# Tuning a minibinder against an Embleya DNA primase

The target is DNA primase from Embleya, possibly a single domain of it: MTAEHAEWGDEPLLAMPPLKIRALREAVAVLSPTYLPEFQQEEDEALDWVAENLQPNAVRLFLRKWAVFVAIERRPALARRLRELERVVARSHDPEEIREAGTEIGRLRAEAHREIAGE

The starting design is a 64-residue minibinder: SDIKLEELDLPPKVSMELDKAIKESKTKKDLVKAIRRIAKENGLSDEKTAEILIAATKKWKKKQ

The predicted pose of the binder on its target:
Amino acid sequence: MTAEHAEWGDEPLLAMPPLKIRALREAVAVLSPTYLPEFQQEEDEALDWVAENLQPNAVRLFLRKWAVFVAIERRPALARRLRELERVVARSHDPEEIREAGTEIGRLRAEAHREIAGE
Amino acid sequence: SDIKLEELDLPPKVSMELDKAIKESKTKKDLVKAIRRIAKENGLSDEKTAEILIAATKKWKKKQ
């Protein structure tokens, strides 16, 4: 009997954090620390946008984008699958393969969006 | 419909720091930086921080 301990974990590495800047930043730091500079830049841009437009919308959009990222990255098998698909889109010479990979990327992200919408 | 700083029920220390930031900031960028620092140092929520940004920017604009 073969026991597989790969990153096919159905179990996420972290519980899904609440949609708060500090909680999401801490999750990114644990899961994908190379993304912290992008997180910080986009946080700055979102808050600048709020002050410029006198509306809170940019913060909500920023939180949802990074919540989707964390929802995927906290599941190693899903994150690896997404990276494989992204490599196909970047490197393939077959238009059908690119389109199929893009469609699957969209499906995975749509599922993450539904998860954070709070069933 | 206008969010006013006085309506946000802020601790006196936070209100004082915000008033100073509004008086001293020369640009909107500087105001945003000061408000973010104040919010972080005082443990304010993201929602409260956005409300403060809106209200303080409006007040700062009136003083320009």

The target site is mostly helical. It combines acidic residues (E43, D44, D48, E52) with nonpolar ones (including I21, L47, V50, A51 and L54), and the binder meets it with helices 2 and 3. All structures and effects here come from computational prediction, and none has been measured.

Each variant mutates the current lead, initially the starting design, and is compared with it. Mutations always refer to binder residues.

## 1. R36K

R36, in helix 2, forms salt bridges with the target's E43 and D44 and rests against L47. With lysine there, the design is predicted to bind better, so it becomes the current lead.

K36 pairs with the target's D44 and D48, hydrogen bonds to the D44 backbone and still touches L47. Nearby, the binder's K28 and V32 gain contacts with target A51. The shorter side chain may let this particular design settle more closely.

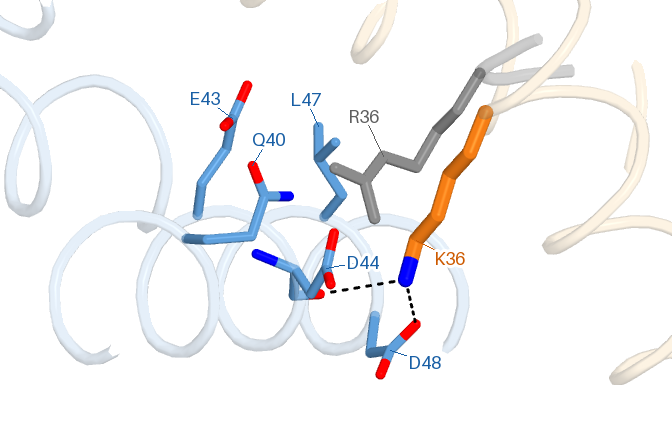
R36K beside target E43, D44, L47 and D48, with the old side chain gray, the new one orange and target residues blue. Here and below, any dashes link polar atoms that lie close in one sampled model; the text goes by what most predictions agree on, which may be fewer bonds.

## 2. D46T and K58R

Both positions lie in helix 3. D46 touches the target's I21 and sits close to the like charge of E43, while K58 leans on target L54. The pair is expected to enhance affinity greatly, and both mutations are carried forward.

T46 hydrogen bonds to target E43 and nestles among I21, L47 and V59. The neighboring binder residue, E47, now reaches the I21 backbone, and R58 keeps the L54 contact. Relief of charge repulsion is a plausible cause, although this variant cannot separate the mutations.

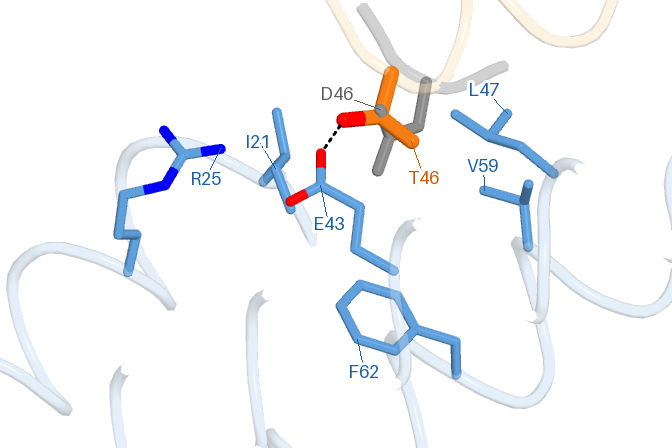
D46T among target I21, E43, L47 and V59.

## 3. E47D and A50G

In helix 3, E47 hydrogen bonds to the target's I21 backbone and touches I21 and L63, while A50 sits against target V50. This variant is predicted to bind much worse and is set aside.

D47 only grazes target V59, and G50 hardly meets L47 or V50. Aspartate is probably too short to reach the backbone, and glycine both removes a methyl group and tends to destabilize helices. Either could contribute.

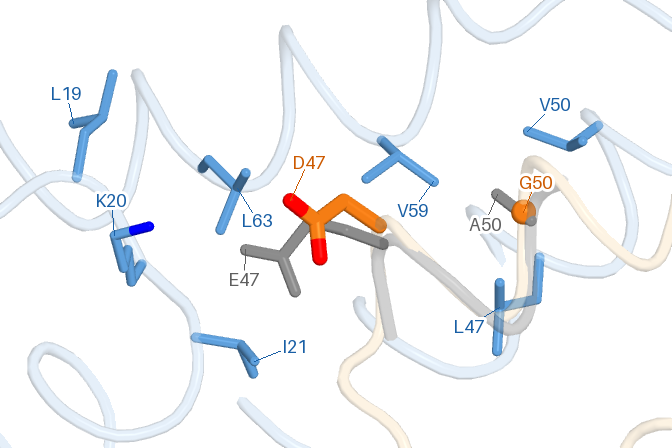
E47D and A50G near target I21, L47, V50, V59 and L63.

## 4. K36R and T57V

K36 bridges to the target's D44 and D48, and T57, in helix 3, touches target L54. Predicted affinity is essentially unchanged, so the current lead stays.

R36 keeps the salt bridges but lacks the backbone hydrogen bond. V57, similar in shape to threonine, still meets L54. Both mutations appear conservative here.

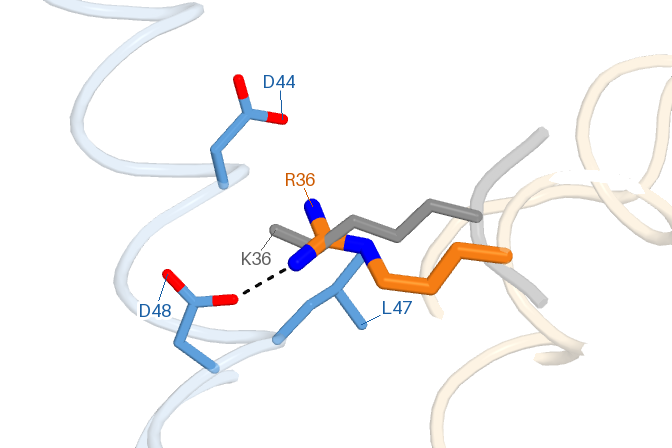
K36R beside target D44, L47 and D48.

## 5. T46D

T46 hydrogen bonds to the target's E43 and contacts I21, L47 and V59. Restoring aspartate is expected to reduce affinity, and the mutation is not kept.

D46 lies against target K20 and I21 and bonds to the I21 backbone. The binder's E47 loses its own hold on I21, and its G43 loses a backbone hydrogen bond to target R22. This single mutation shows that threonine contributes, probably because it offers target E43 a hydroxyl instead of a competing negative charge.

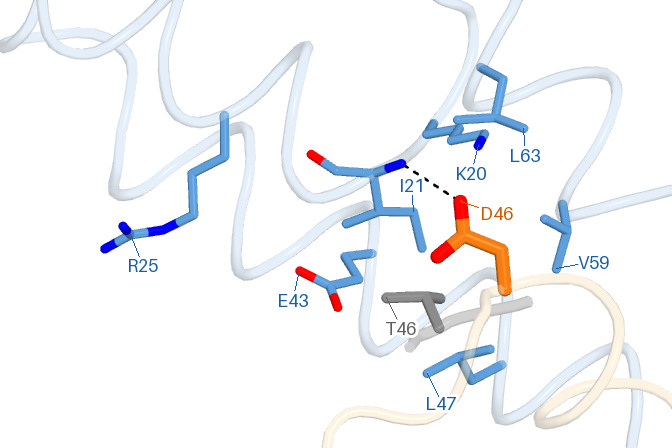
T46D near target K20, I21, E43 and L47.

## 6. T46S and E47N

T46 sits between the target's E43 and its nonpolar neighbors, and E47 bonds to the target's I21 backbone. Shortening both gives a design predicted to bind far worse, leaving the current lead in place.

S46 keeps the E43 hydrogen bond and the I21 contact but loses L47 and V59. N47 merely brushes the target. A hydroxyl at 46 is apparently not enough in this pair; the missing methyl, the shorter reach at 47, or both may be responsible.

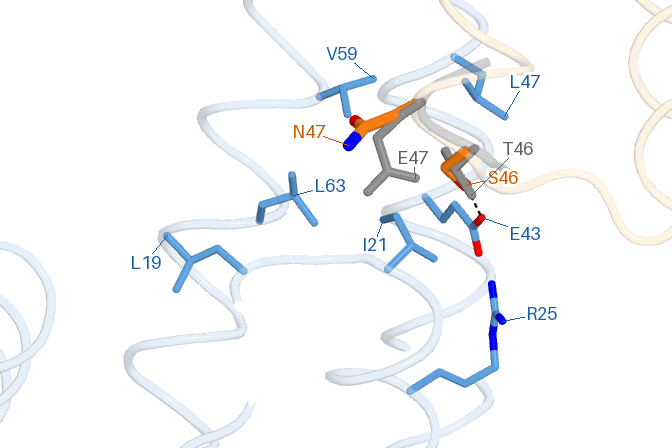
T46S and E47N near target I21, E43, L47 and V59.

## 7. K20Q, K36R and T46D

The binder's K20, in helix 1, has no lasting contact with the target. K36 pairs with target D44 and D48, and T46 bonds to target E43. Together these mutations are expected to reduce affinity sharply, and none is retained.

Q20 also stays clear of the target, R36 bridges to D44 but not D48, and D46 again takes over the I21 backbone from binder E47. Variant 5 makes T46D a likely contributor, but the extra loss cannot be assigned.

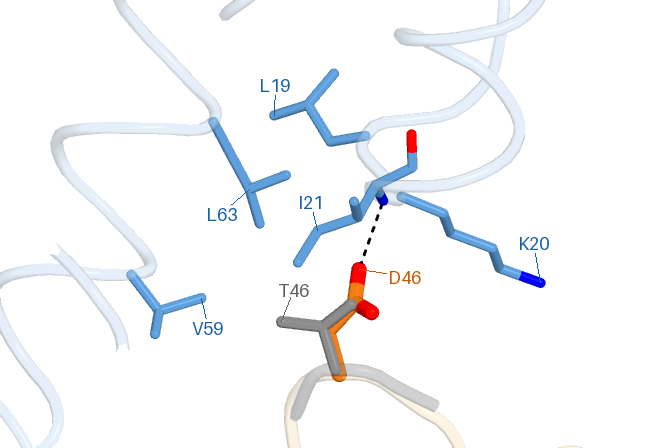
T46D near target K20, I21 and V59, with the old binder laid onto the new pose.

## 8. V32K and K36Q

In helix 2, V32 rests on the target's A51, and K36 pairs with D44 and D48. The variant is predicted to bind about as well as the current lead and does not replace it.

Q36 scarcely reaches the target, but K32 forms a salt bridge with D48 while still touching A51. A positive charge one helical turn away may compensate for the one removed.

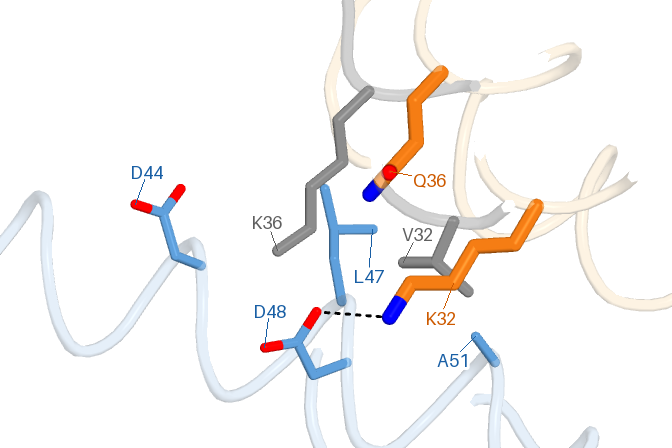
V32K and K36Q beside target D44, D48 and A51.

## 9. A50G and L53Y

A50 touches the target's V50, and L53, a turn further along helix 3, touches target L47. A large drop in affinity is predicted, so the variant is dropped.

The model cannot place this binder reliably, which leaves no new contacts to interpret. Glycine may loosen the helix, or tyrosine may be too bulky for the space.

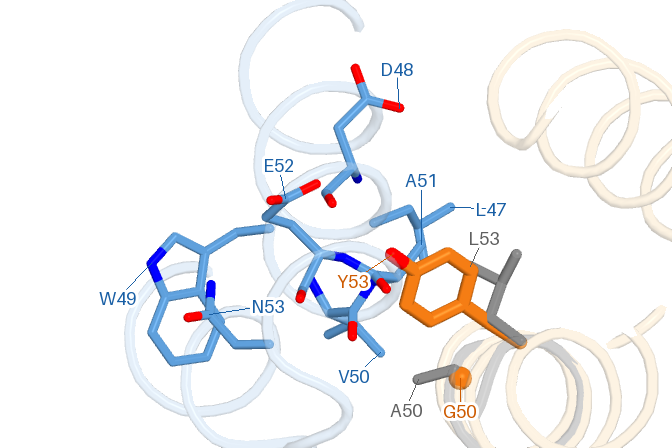
A50G and L53Y near target L47, V50 and A51, with the variant laid onto the earlier design's pose.

## 10. K36R

K36 makes salt bridges to the target's D44 and D48 and a hydrogen bond to the D44 backbone. On its own, arginine is expected to make little difference to affinity, and K36 stays.

R36 preserves the salt bridges and the contact with target L47. Lysine's advantage in variant 1 therefore seems to depend on the surrounding design; here either positive side chain serves.

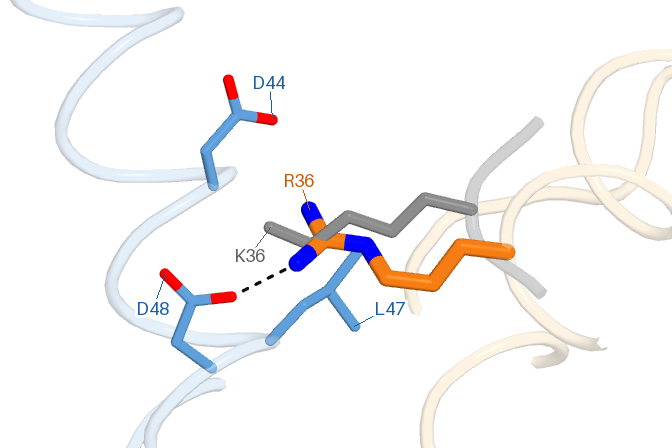
K36R facing target D44, L47 and D48.

## 11. K28Y

K28, in helix 2, forms a salt bridge with the target's E52. The tyrosine variant is predicted to bind much worse and is not adopted.

Y28 lies against target A51 and E52 and hydrogen bonds to the E52 backbone. The salt bridge is gone, but the contacts alone do not account for so large a loss.

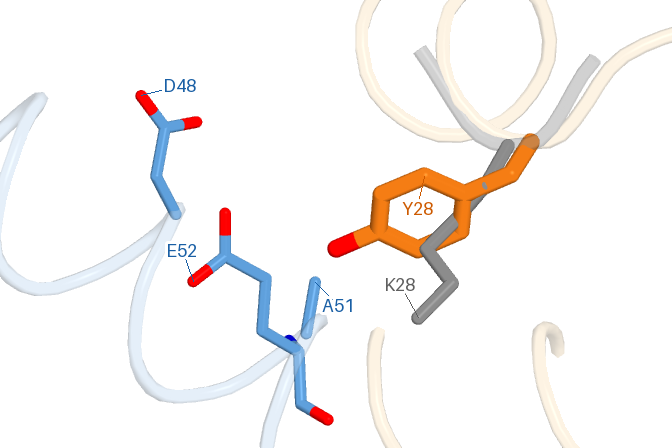
K28Y beside target A51 and E52.

## 12. K28F, G43E and T57V

K28 pairs with the target's E52, the loop residue G43 makes a backbone hydrogen bond to target R22, and T57 touches target L54. This combination is expected to enhance affinity and becomes the current lead.

F28 covers target A51 and E52, the binder's new E43 only brushes R22, and V57 remains on L54. No single mutation can take the credit. The E52 salt bridge is dispensable in this combination, so tyrosine's trouble may involve its hydroxyl, or the other mutations may be compensating here.

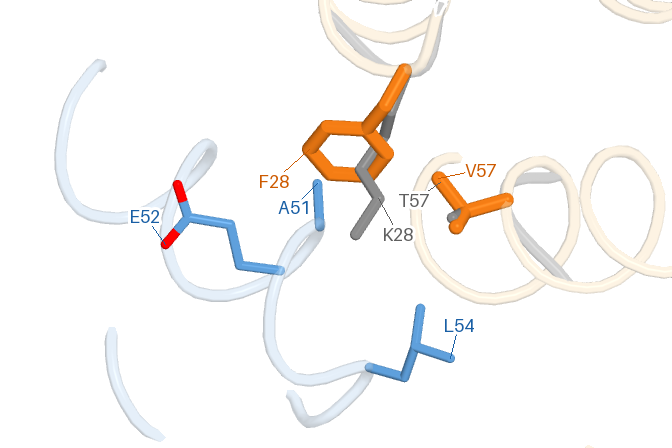
K28F and T57V with target A51, E52 and L54.

## 13. I54V and R58F

The binder's I54, in helix 3, spans the target's V50, L54, Q55 and P56, while R58 now only grazes L54. The result is predicted to bind far worse, and the current lead holds.

V54 retains only target L54, and F58 finds no stable partner. Reduced nonpolar coverage at 54 is a likely cause, though an exposed phenylalanine could also matter.

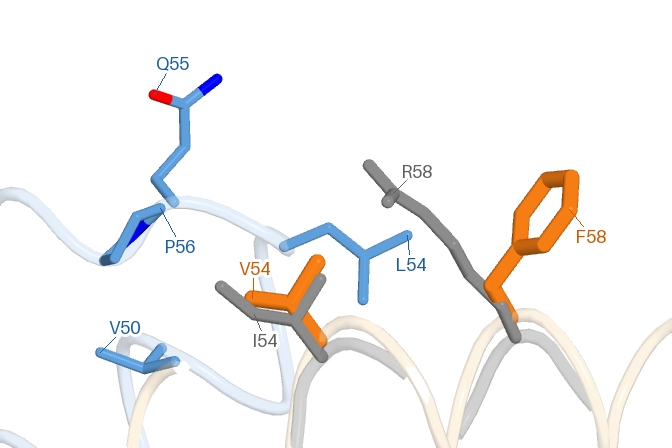
I54V and R58F near target V50, L54, Q55 and P56.

## 14. F28K, E47T and L53V

F28 lies over the target's A51 and E52, E47 holds the target's I21 backbone, and L53 contacts target L47 and A51. These mutations are expected to reduce affinity substantially and are discarded.

K28 regains the E52 salt bridge, but T47 loses I21, and V53 trades target L47 for V50. Every shorter residue tried at 47 has lost the backbone bond, which suggests that reach matters, although none was tested alone.

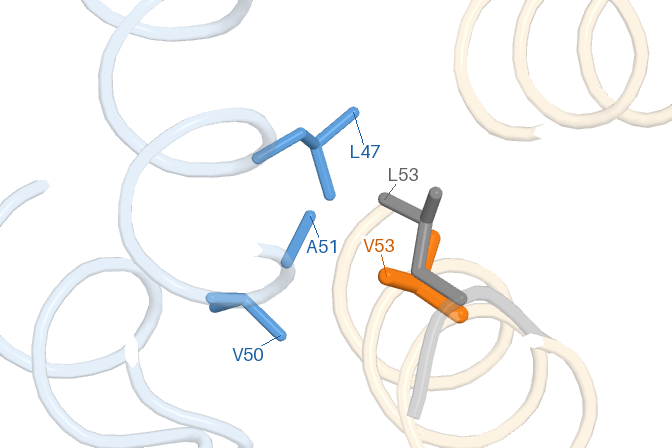
L53V among target L47, V50 and A51.

## 15. V32I, A50H and R58M

V32 touches the target's A51, A50 sits against V50, and R58 lightly contacts L54. Predicted binding is far worse, so nothing is carried forward.

No trustworthy binding arrangement emerges. Histidine may crowd a space suited to alanine, but the other mutations cannot be excluded.

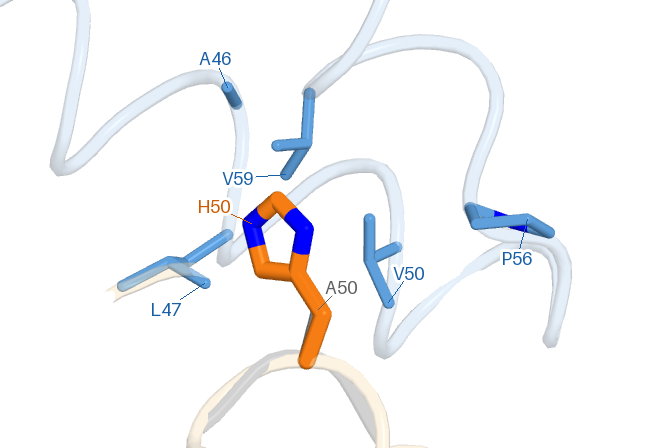
A50H near target L47, V50 and V59, with the variant laid onto the earlier design's pose.

## 16. K36R and A50E

K36 bonds to the target's D44 backbone and pairs with D48, while A50 meets target V50. This variant is predicted to bind much worse, and the current lead is kept.

The binder's placement is again uncertain. Since K36R was neutral in variant 10, A50E is the likelier cause: it puts a larger, charged side chain against a nonpolar surface.

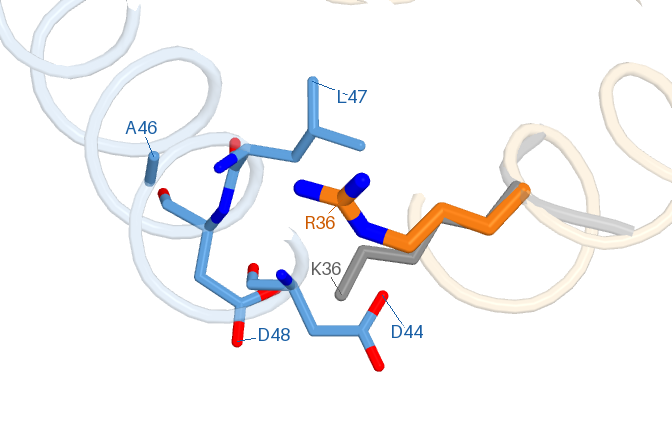
K36R near target D44, L47 and D48, with the variant laid onto the earlier design's pose.

## What the target wants from a binder

The best design is variant 12: SDIKLEELDLPPKVSMELDKAIKESKTFKDLVKAIKRIAKENELSTEKTAEILIAAVRKWKKKQ

It carries K28F, R36K, G43E, D46T, T57V and K58R. Its interface is modelled with confidence, and it is predicted to bind far better than the starting design.

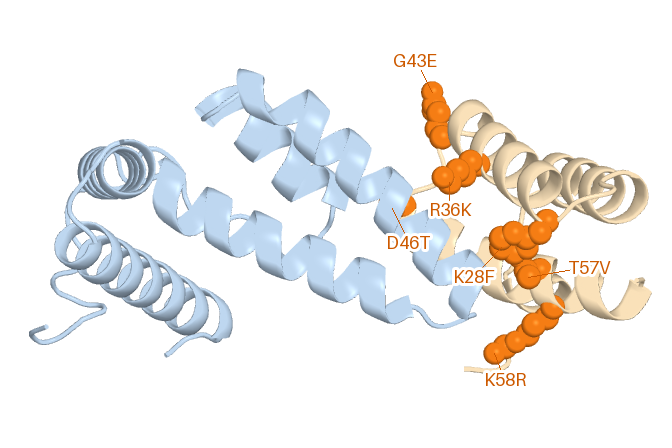
The final complex, with the target pale blue, the binder pale orange and side chains that differ from the start as orange spheres.

The predictions favor a closely fitted helix 3. Threonine at binder position 46 offers a hydroxyl to target E43 and a methyl to the nonpolar surface beside it, and glutamate at 47 reaches the target's I21 backbone. Alanine at 50, leucine at 53 and isoleucine at 54 cover the patch around target L47, V50 and L54. Position 57 accepts threonine or valine.

On helix 2, the predictions favor a positive charge facing the target's D44 and D48, from lysine or arginine at 36 or possibly lysine at 32. Phenylalanine at 28 lies over target A51 and E52, though its benefit was never isolated.

The clearest things to avoid are aspartate at 46 and tyrosine at 28, each predicted to reduce affinity on its own. Shortening 47 or 54, and replacing A50 or L53, also look unfavorable, but that evidence comes only from combined mutations.